Single swaps in an antibody Fv against a ParE-like toxin domain-containing protein

The target is a ParE-like toxin domain-containing protein from Gammaproteobacteria: MMKLIIQGLDSIPRYLRKKAKKEALQLSRSPESNRRWKKMHSKKGMIRSKINRSYRLVVCCSDIKTGPYFAMSHAEFDRRYS

The starting Fv, numbered sequentially along each chain, is: VH: QVQLQESGPGLVKPSETLSLTCTVSGGSSSNSRYFWGWIRQPPGKGLEWIGSIYNGTITYYNPSLKSRVTISVDTSKNQFSLKMNSMTAADTAVYYCARDLLELDDDGFYRGHYGFDYWGQGTLVTVSS VL: QSALTQPPSVSGAPGQRVAISCTGSSAKVLDGNYVHWYQQLPRTAPKLLIYGDDKRPSGVPDRFSGSQSGTSASLVITGLQPEDEADYFCQSYDGSSFTRVFGTGTKVTVL

A model of the two together, with the target as the first chain:
Amino acid sequence: MMKLIIQGLDSIPRYLRKKAKKEALQLSRSPESNRRWKKMHSKKGMIRSKINRSYRLVVCCSDIKTGPYFAMSHAEFDRRYS
Amino acid sequence: QVQLQESGPGLVKPSETLSLTCTVSGGSSSNSRYFWGWIRQPPGKGLEWIGSIYNGTITYYNPSLKSRVTISVDTSKNQFSLKMNSMTAADTAVYYCARDLLELDDDGFYRGHYGFDYWGQGTLVTVSS
Amino acid sequence: QSALTQPPSVSGAPGQRVAISCTGSSAKVLDGNYVHWYQQLPRTAPKLLIYGDDKRPSGVPDRFSGSQSGTSASLVITGLQPEDEADYFCQSYDGSSFTRVFGTGTKVTVL
């Protein structure tokens, strides 16, 4: 089993950390069929998923199989990518 | 085994820009997946995180330094660099580069924990007229 | 800025137990975040001693142990040895400023 790299989990609430890992794993296994991940207009070659209203998960398309995946708050996401 | 080595000038004049480079050796293909950080320590004082970078894509800076710090990566040379503008005597310190700590967790993920597992030897930078 | 406060110094005779506290000035610094500890021998770079509150890297003796509770963390050295004379720093993450924060440092002196 290829092990995924995930960054930023310590910056999101504990109860969301399993969901973030699950979403990363699902994309890594089945990238073509995943509907929860959206392209980012502001940053070509990157995609994101909403963990919930307040938190985001981001990955470079070239890194989907292994990561790193990045968990962050919506505020940090907007500051970095808008 | 990963090894880090800082290089750059030991003396910088006030108001000028500090430029340091960290060369990473060992660790091979996994090195592209880490964050790499800069930390400084004024003589006889504590440690201060400056910033960290992943492969030119994502950079984090200490808010107190953000306005005058730039960290960049040269992946072809296995190097990352620190630039710090408007140096003053208060910036005199030993500057370290370091690798972010990744831990294999119970779920089989490599997880970042905002720690540093490998450090360079450090380089003293003195800001003096 | 958030700070992690440590006693400036602690001392003990060889064989004794010393403890170093690391206390957050804000509940957001330590609550929910891991604490790491570094040992800095004189004129050397820091080295990772304890990570993730209580885990030891390979090569670190089991007389070093860490723990965390609420806004406070602790490093304990049992069976104090002369080579343990060093500065010790805790470090954590402040989620409100997205900052990696080091403690003020503790000098351990072996009598």

Every structure and binding outcome described here is a computational prediction rather than a measurement.

The first mutant carries heavy-chain L104D, in CDR-H3, where the leucine rests against target K3. Predicted binding after L104D is far worse than that of the running best, here the starting design. The mutant has no reliable pose, and the earlier contacts do not explain the loss, since an aspartate could in principle pair with the lysine. The swap is dropped.

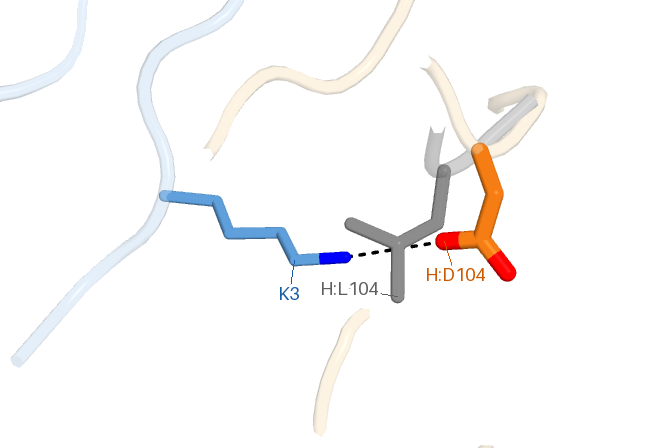
Heavy-chain L104D beside target K3, with the old side chain in gray, the new one in orange and target residues in blue. In every panel, a dashed line is a polar contact in that particular model; some don't hold up in repeat predictions, and the text doesn't count them.

Heavy-chain H113Y replaces a CDR-H3 histidine that hydrogen bonds to target D10. In this variant, predicted recognition of the target is poorer, and the model settles on no dependable arrangement. The longer tyrosine may be unable to reproduce the histidine's bond or fit its space. H113 stays.

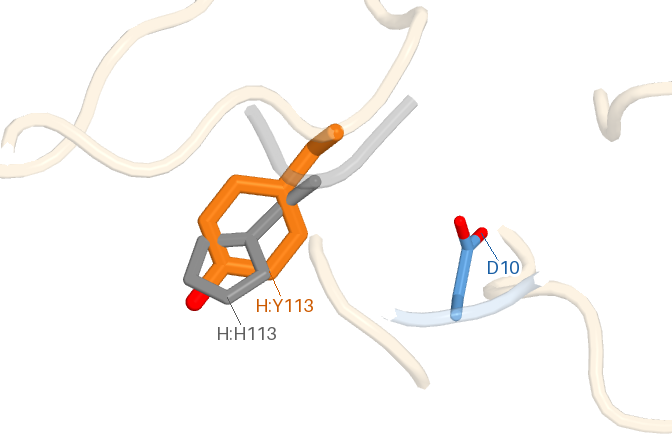
Heavy-chain H113Y beside target D10.

Heavy-chain Y114R changes the next residue, whose ring lies against target D10. Compared with the running best, it produces much looser predicted binding, with no trustworthy pose. Although arginine could complement the aspartate's charge, the position probably depends on a flat, uncharged ring. The tyrosine is retained.

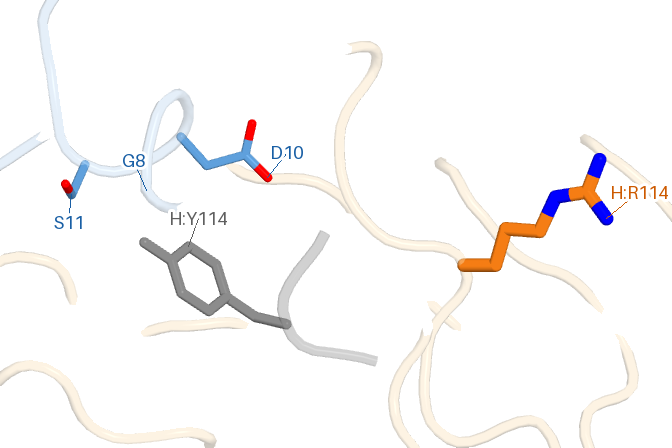
Heavy-chain Y114R laid onto the earlier design's pose, with target G8, D10 and S11.

Heavy-chain G115A adds a methyl group to a CDR-H3 glycine that has no stable contact with the target. Predicted binding after G115A is better than that of the running best. The alanine makes no lasting contact either, but light-chain Y34 now meets target R14 and light-chain Y93 meets target D10. Heavy-chain Y54 loses its hydrogen bond to target D63, heavy-chain L102 leaves target I5, and heavy-chain R111 is no longer close to the like charge of target K21. The benefit seems indirect, perhaps because alanine restricts the backbone and steadies the base of the loop. G115A is carried forward.

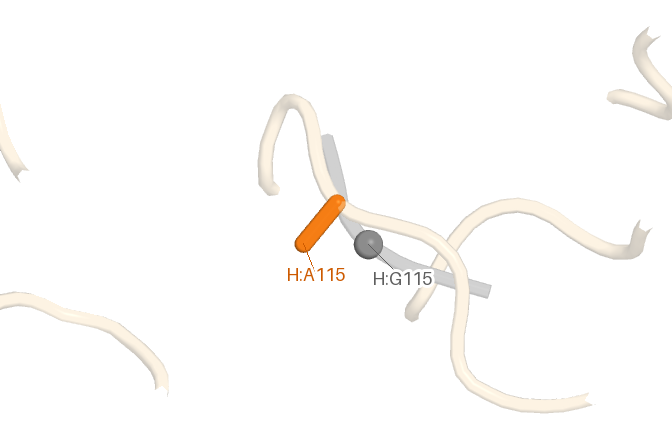
Heavy-chain G115A, with no target residue close enough to be drawn.

Heavy-chain G112V alters a CDR-H3 glycine whose backbone hydrogen bonds to that of I6, in a target strand. In this variant, predicted recognition is far poorer, and the Fv cannot be placed with confidence. The close approach of the backbones probably leaves no room for a branched side chain, or requires angles that favor glycine. G112 stays.

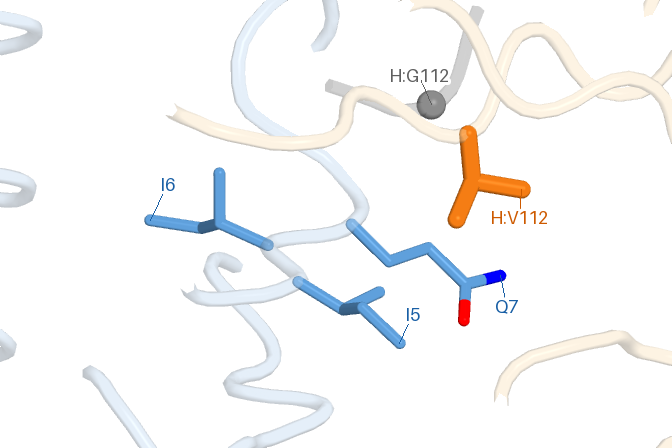
Heavy-chain G112V with target I5, I6 and Q7.

Heavy-chain I58V shortens a CDR-H2 isoleucine that sits against target F70. Relative to the running best, it produces looser predicted binding. Valine still reaches target F70, and light-chain Y34 gains a hydrogen bond to target R17, but the smaller side chain likely covers the aromatic surface less completely. The isoleucine is kept.

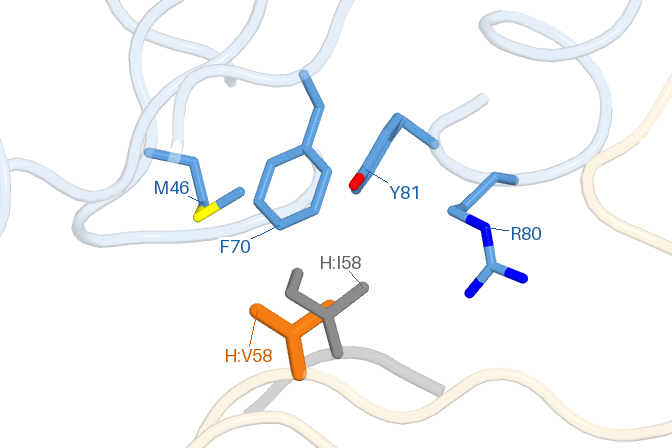
Heavy-chain I58V with target M46, F70, R80 and Y81.

Heavy-chain Y114A removes a ring that, in the running best, lies over target G8 and D10 and hydrogen bonds to target S11. Binding after Y114A is predicted to be far worse, and no reliable pose emerges. With both a long cation and a small side chain faring badly here, the likeliest reading is that the ring itself helps seat the loop. The swap is discarded.

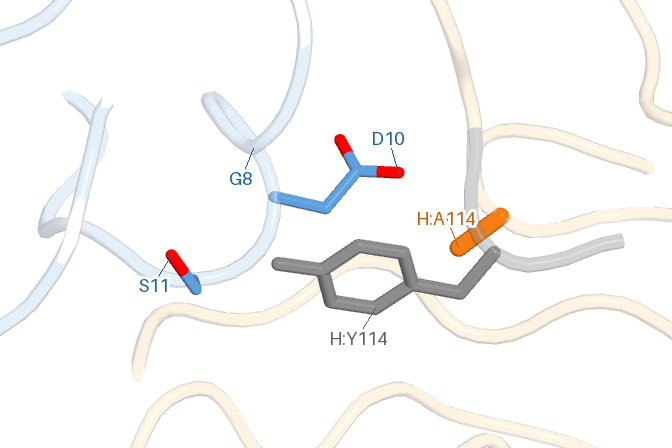
Heavy-chain Y114A with target G8, D10 and S11.

Heavy-chain H113Y is next made in the G115A background, where the histidine still hydrogen bonds to target D10. Predicted recognition of the target is far poorer. The tyrosine holds no steady contact, heavy-chain Y114 loses its bond to target S11, heavy-chain D107 no longer leans on target K21, and light-chain Y34 leaves target R14. This suggests that the bulkier ring disturbs its surroundings as well as forfeiting the bond. H113 again stays.

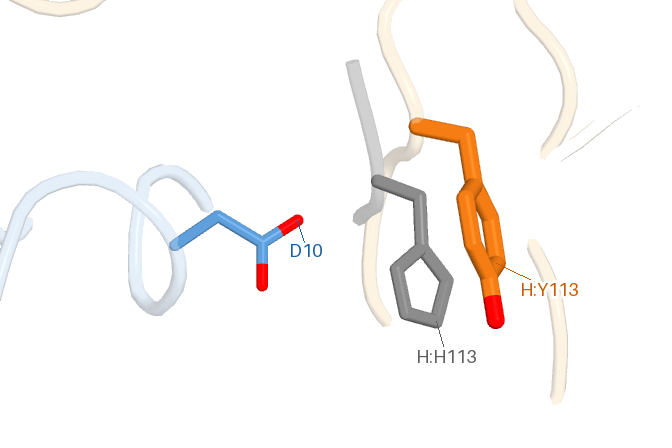
Heavy-chain H113Y in the G115A background, beside target D10.

Heavy-chain R111V replaces a CDR-H3 arginine that touches target L9 and forms a salt bridge with target D10, while lying near the positive charge of target R17. Compared with the running best, it produces tighter predicted binding. Valine only grazes target I6, L9, R17 and K21, and heavy-chain Y114 loses its bond to target S11. The light chain, however, gains hydrogen bonds from N33 to target R14 (a backbone bond), from Y34 to target R17 and from H36 to target D10. Removing a cation from this basic patch probably relieves repulsion and lets the light chain engage, outweighing the lost salt bridge. R111V joins G115A in the running best.

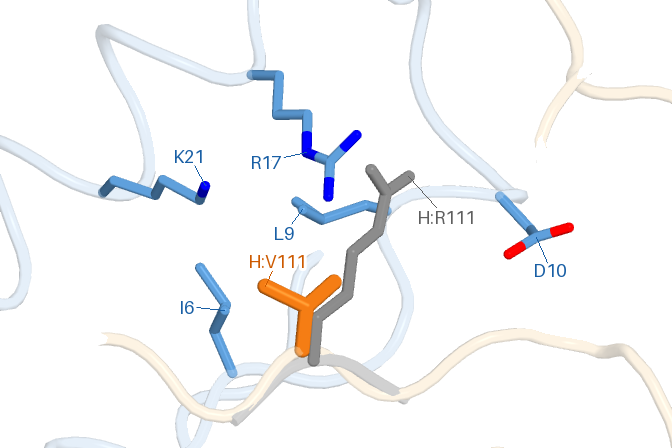
Heavy-chain R111V with target I6, L9, D10, R17 and K21.

Heavy-chain V111D puts an acid in place of that valine, which lightly brushes target I6, L9, R17 and K21. Predicted binding after V111D is on par with that of the running best. The aspartate contacts target L9 and forms a salt bridge with target K21, a gain perhaps offset by the cost of stripping water from its charge. The tie suggests that losing the arginine matters more than which of these shorter residues replaces it. Valine is retained.

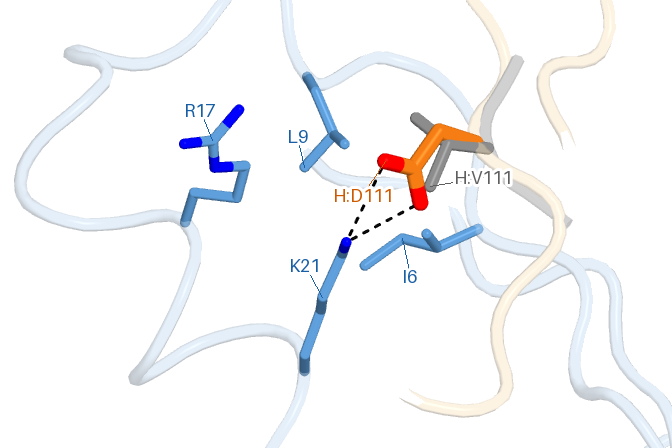
Heavy-chain V111D with target I6, L9, R17 and K21.

Heavy-chain Y110P changes a CDR-H3 tyrosine that rests on target K3 and I5 and pairs its backbone with those of target L4 and I6. In this variant, predicted recognition is far poorer, with no dependable pose. Proline has no amide hydrogen to donate, so it likely breaks the strand-like pairing, and it also removes the aromatic ring. This mutant cannot separate the two effects. Y110 stays.

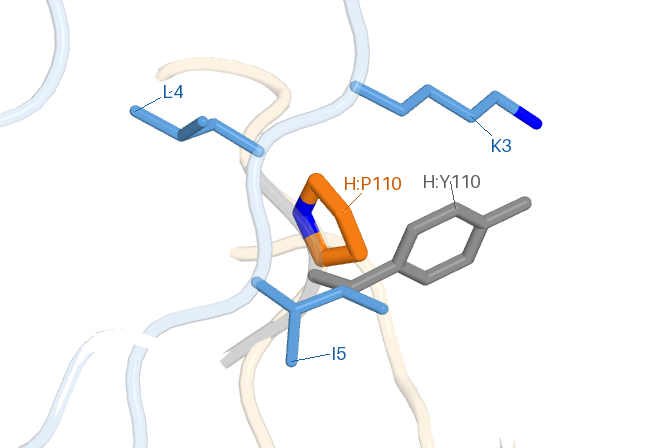
Heavy-chain Y110P with target K3, L4 and I5.

Heavy-chain G108P replaces a CDR-H3 glycine that only skims target K3 and L4. Against the running best, it produces much looser predicted binding. The proline makes a backbone hydrogen bond with target L4 and touches target L25, but the Fv shifts on the target. Heavy-chain L102 gains contact with target I5 and heavy-chain D107 bridges to target K3, while heavy-chain L104 leaves that lysine and heavy-chain T59 loses its backbone bond to target R80. A rigid residue here probably reshapes the loop, buying local contacts at the expense of the overall fit. The glycine is kept.

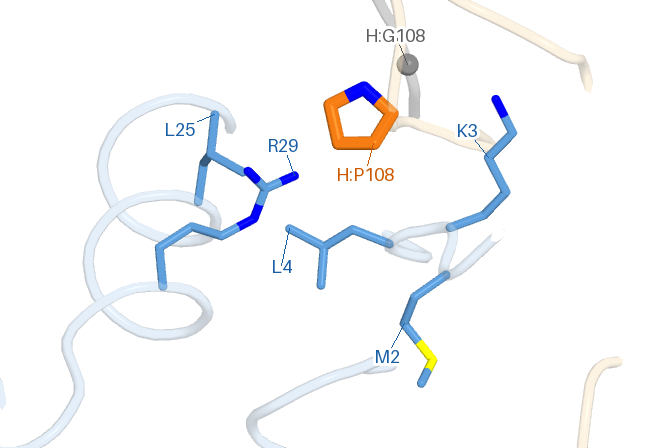
Heavy-chain G108P with target M2, K3, L4, L25 and R29.

Light-chain Y93A truncates a CDR-L3 tyrosine that lies against target S11 and hydrogen bonds to target E76. Predicted binding after Y93A is worse than that of the running best. Alanine scarcely reaches target D10. Light-chain F98 trades target A75 and R79 for target S11 and M72, and heavy-chain Y60 picks up target E76. These rearrangements apparently cannot replace a ring that spans two target helices. Y93 stays.

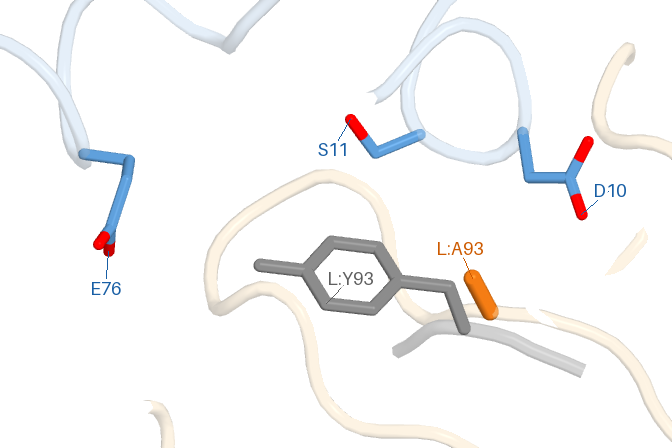
Light-chain Y93A with target D10, S11 and E76.

Light-chain D53T neutralizes a CDR-L2 aspartate that forms a salt bridge with target R14. In this variant, predicted recognition is poorer. Threonine makes only glancing contact with the arginine, and backbone hydrogen bonds are lost between light-chain N33 and target R14 and between heavy-chain Y114 and target D10. The charge pair probably holds the arginine in place and supports the nearby bonds. The aspartate is retained.

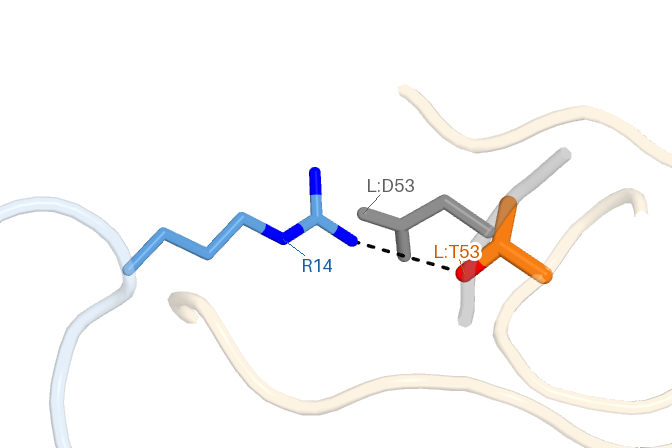
Light-chain D53T beside target R14.

Heavy-chain L104D is now made alongside G115A and R111V, with the leucine still resting on target K3. Compared with the running best, it produces tighter predicted binding. The aspartate forms a salt bridge with target K3, heavy-chain D105 and G108 gain backbone hydrogen bonds to target K3 and L4, respectively, and heavy-chain Y54 contacts target Q7. Since the same swap fares far worse in the starting design, its value appears to depend on context. The earlier swaps may position the loop so that the charge pair can form, although neither is isolated as the cause. L104D is carried forward.

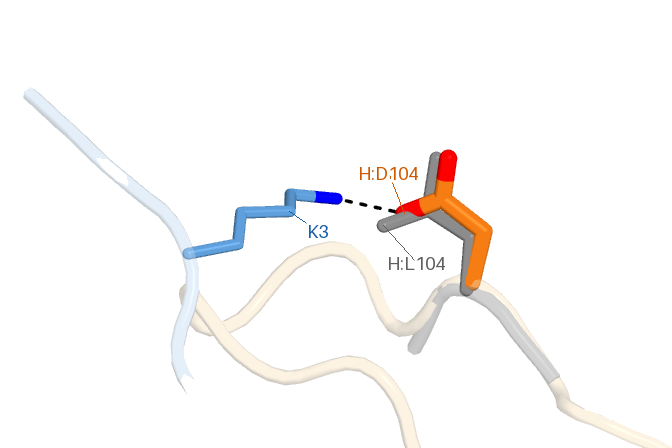
Heavy-chain L104D in the G115A and R111V background, beside target K3.

The best design overall combines heavy-chain L104D, R111V and G115A. It has a confidently modelled interface and is predicted to bind far better than the starting Fv. Its sequence is: VH: QVQLQESGPGLVKPSETLSLTCTVSGGSSSNSRYFWGWIRQPPGKGLEWIGSIYNGTITYYNPSLKSRVTISVDTSKNQFSLKMNSMTAADTAVYYCARDLLEDDDDGFYVGHYAFDYWGQGTLVTVSS VL: QSALTQPPSVSGAPGQRVAISCTGSSAKVLDGNYVHWYQQLPRTAPKLLIYGDDKRPSGVPDRFSGSQSGTSASLVITGLQPEDEADYFCQSYDGSSFTRVFGTGTKVTVL

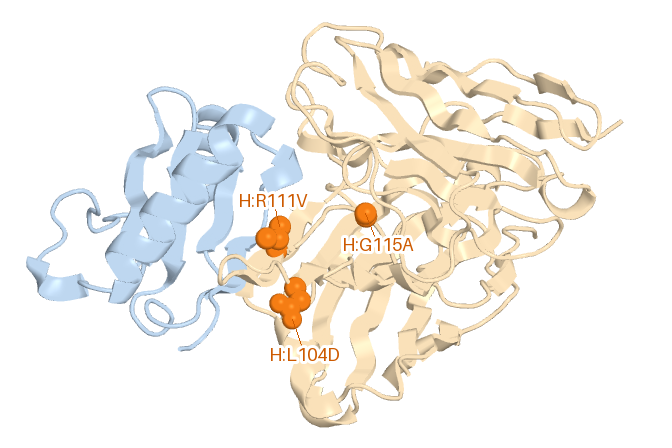
The whole final complex, with the target in pale blue, the binder in pale orange and the side chains that differ from the start as orange spheres.

The predictions favor a CDR-H3 that pairs its backbone with the target strand at L4 and I6, with glycine at heavy-chain 108 and 112, tyrosine at 110 and alanine at 115. Around target D10, they favor the ring of heavy-chain Y114 and histidine over tyrosine at heavy-chain 113, although that histidine has no steady contact in the final model. Target F70 suits hydrophobic cover from heavy-chain F35, Y54 and I58, with isoleucine preferred to valine, while target S11 and E76 suit light-chain Y93.

The target's basic residues are best met by acids: light-chain D53 at target R14, heavy-chain E103, D105 and D107 around target R17 and K21, and heavy-chain D104 at target K3, though D104 helps only in the background carrying the other two swaps. Heavy-chain 111 accepts valine or aspartate. The predictions argue against arginine at heavy-chain 111 or 114, proline at 108 or 110, a branched side chain at 112, and trimming the tyrosines at heavy-chain 114 and light-chain 93.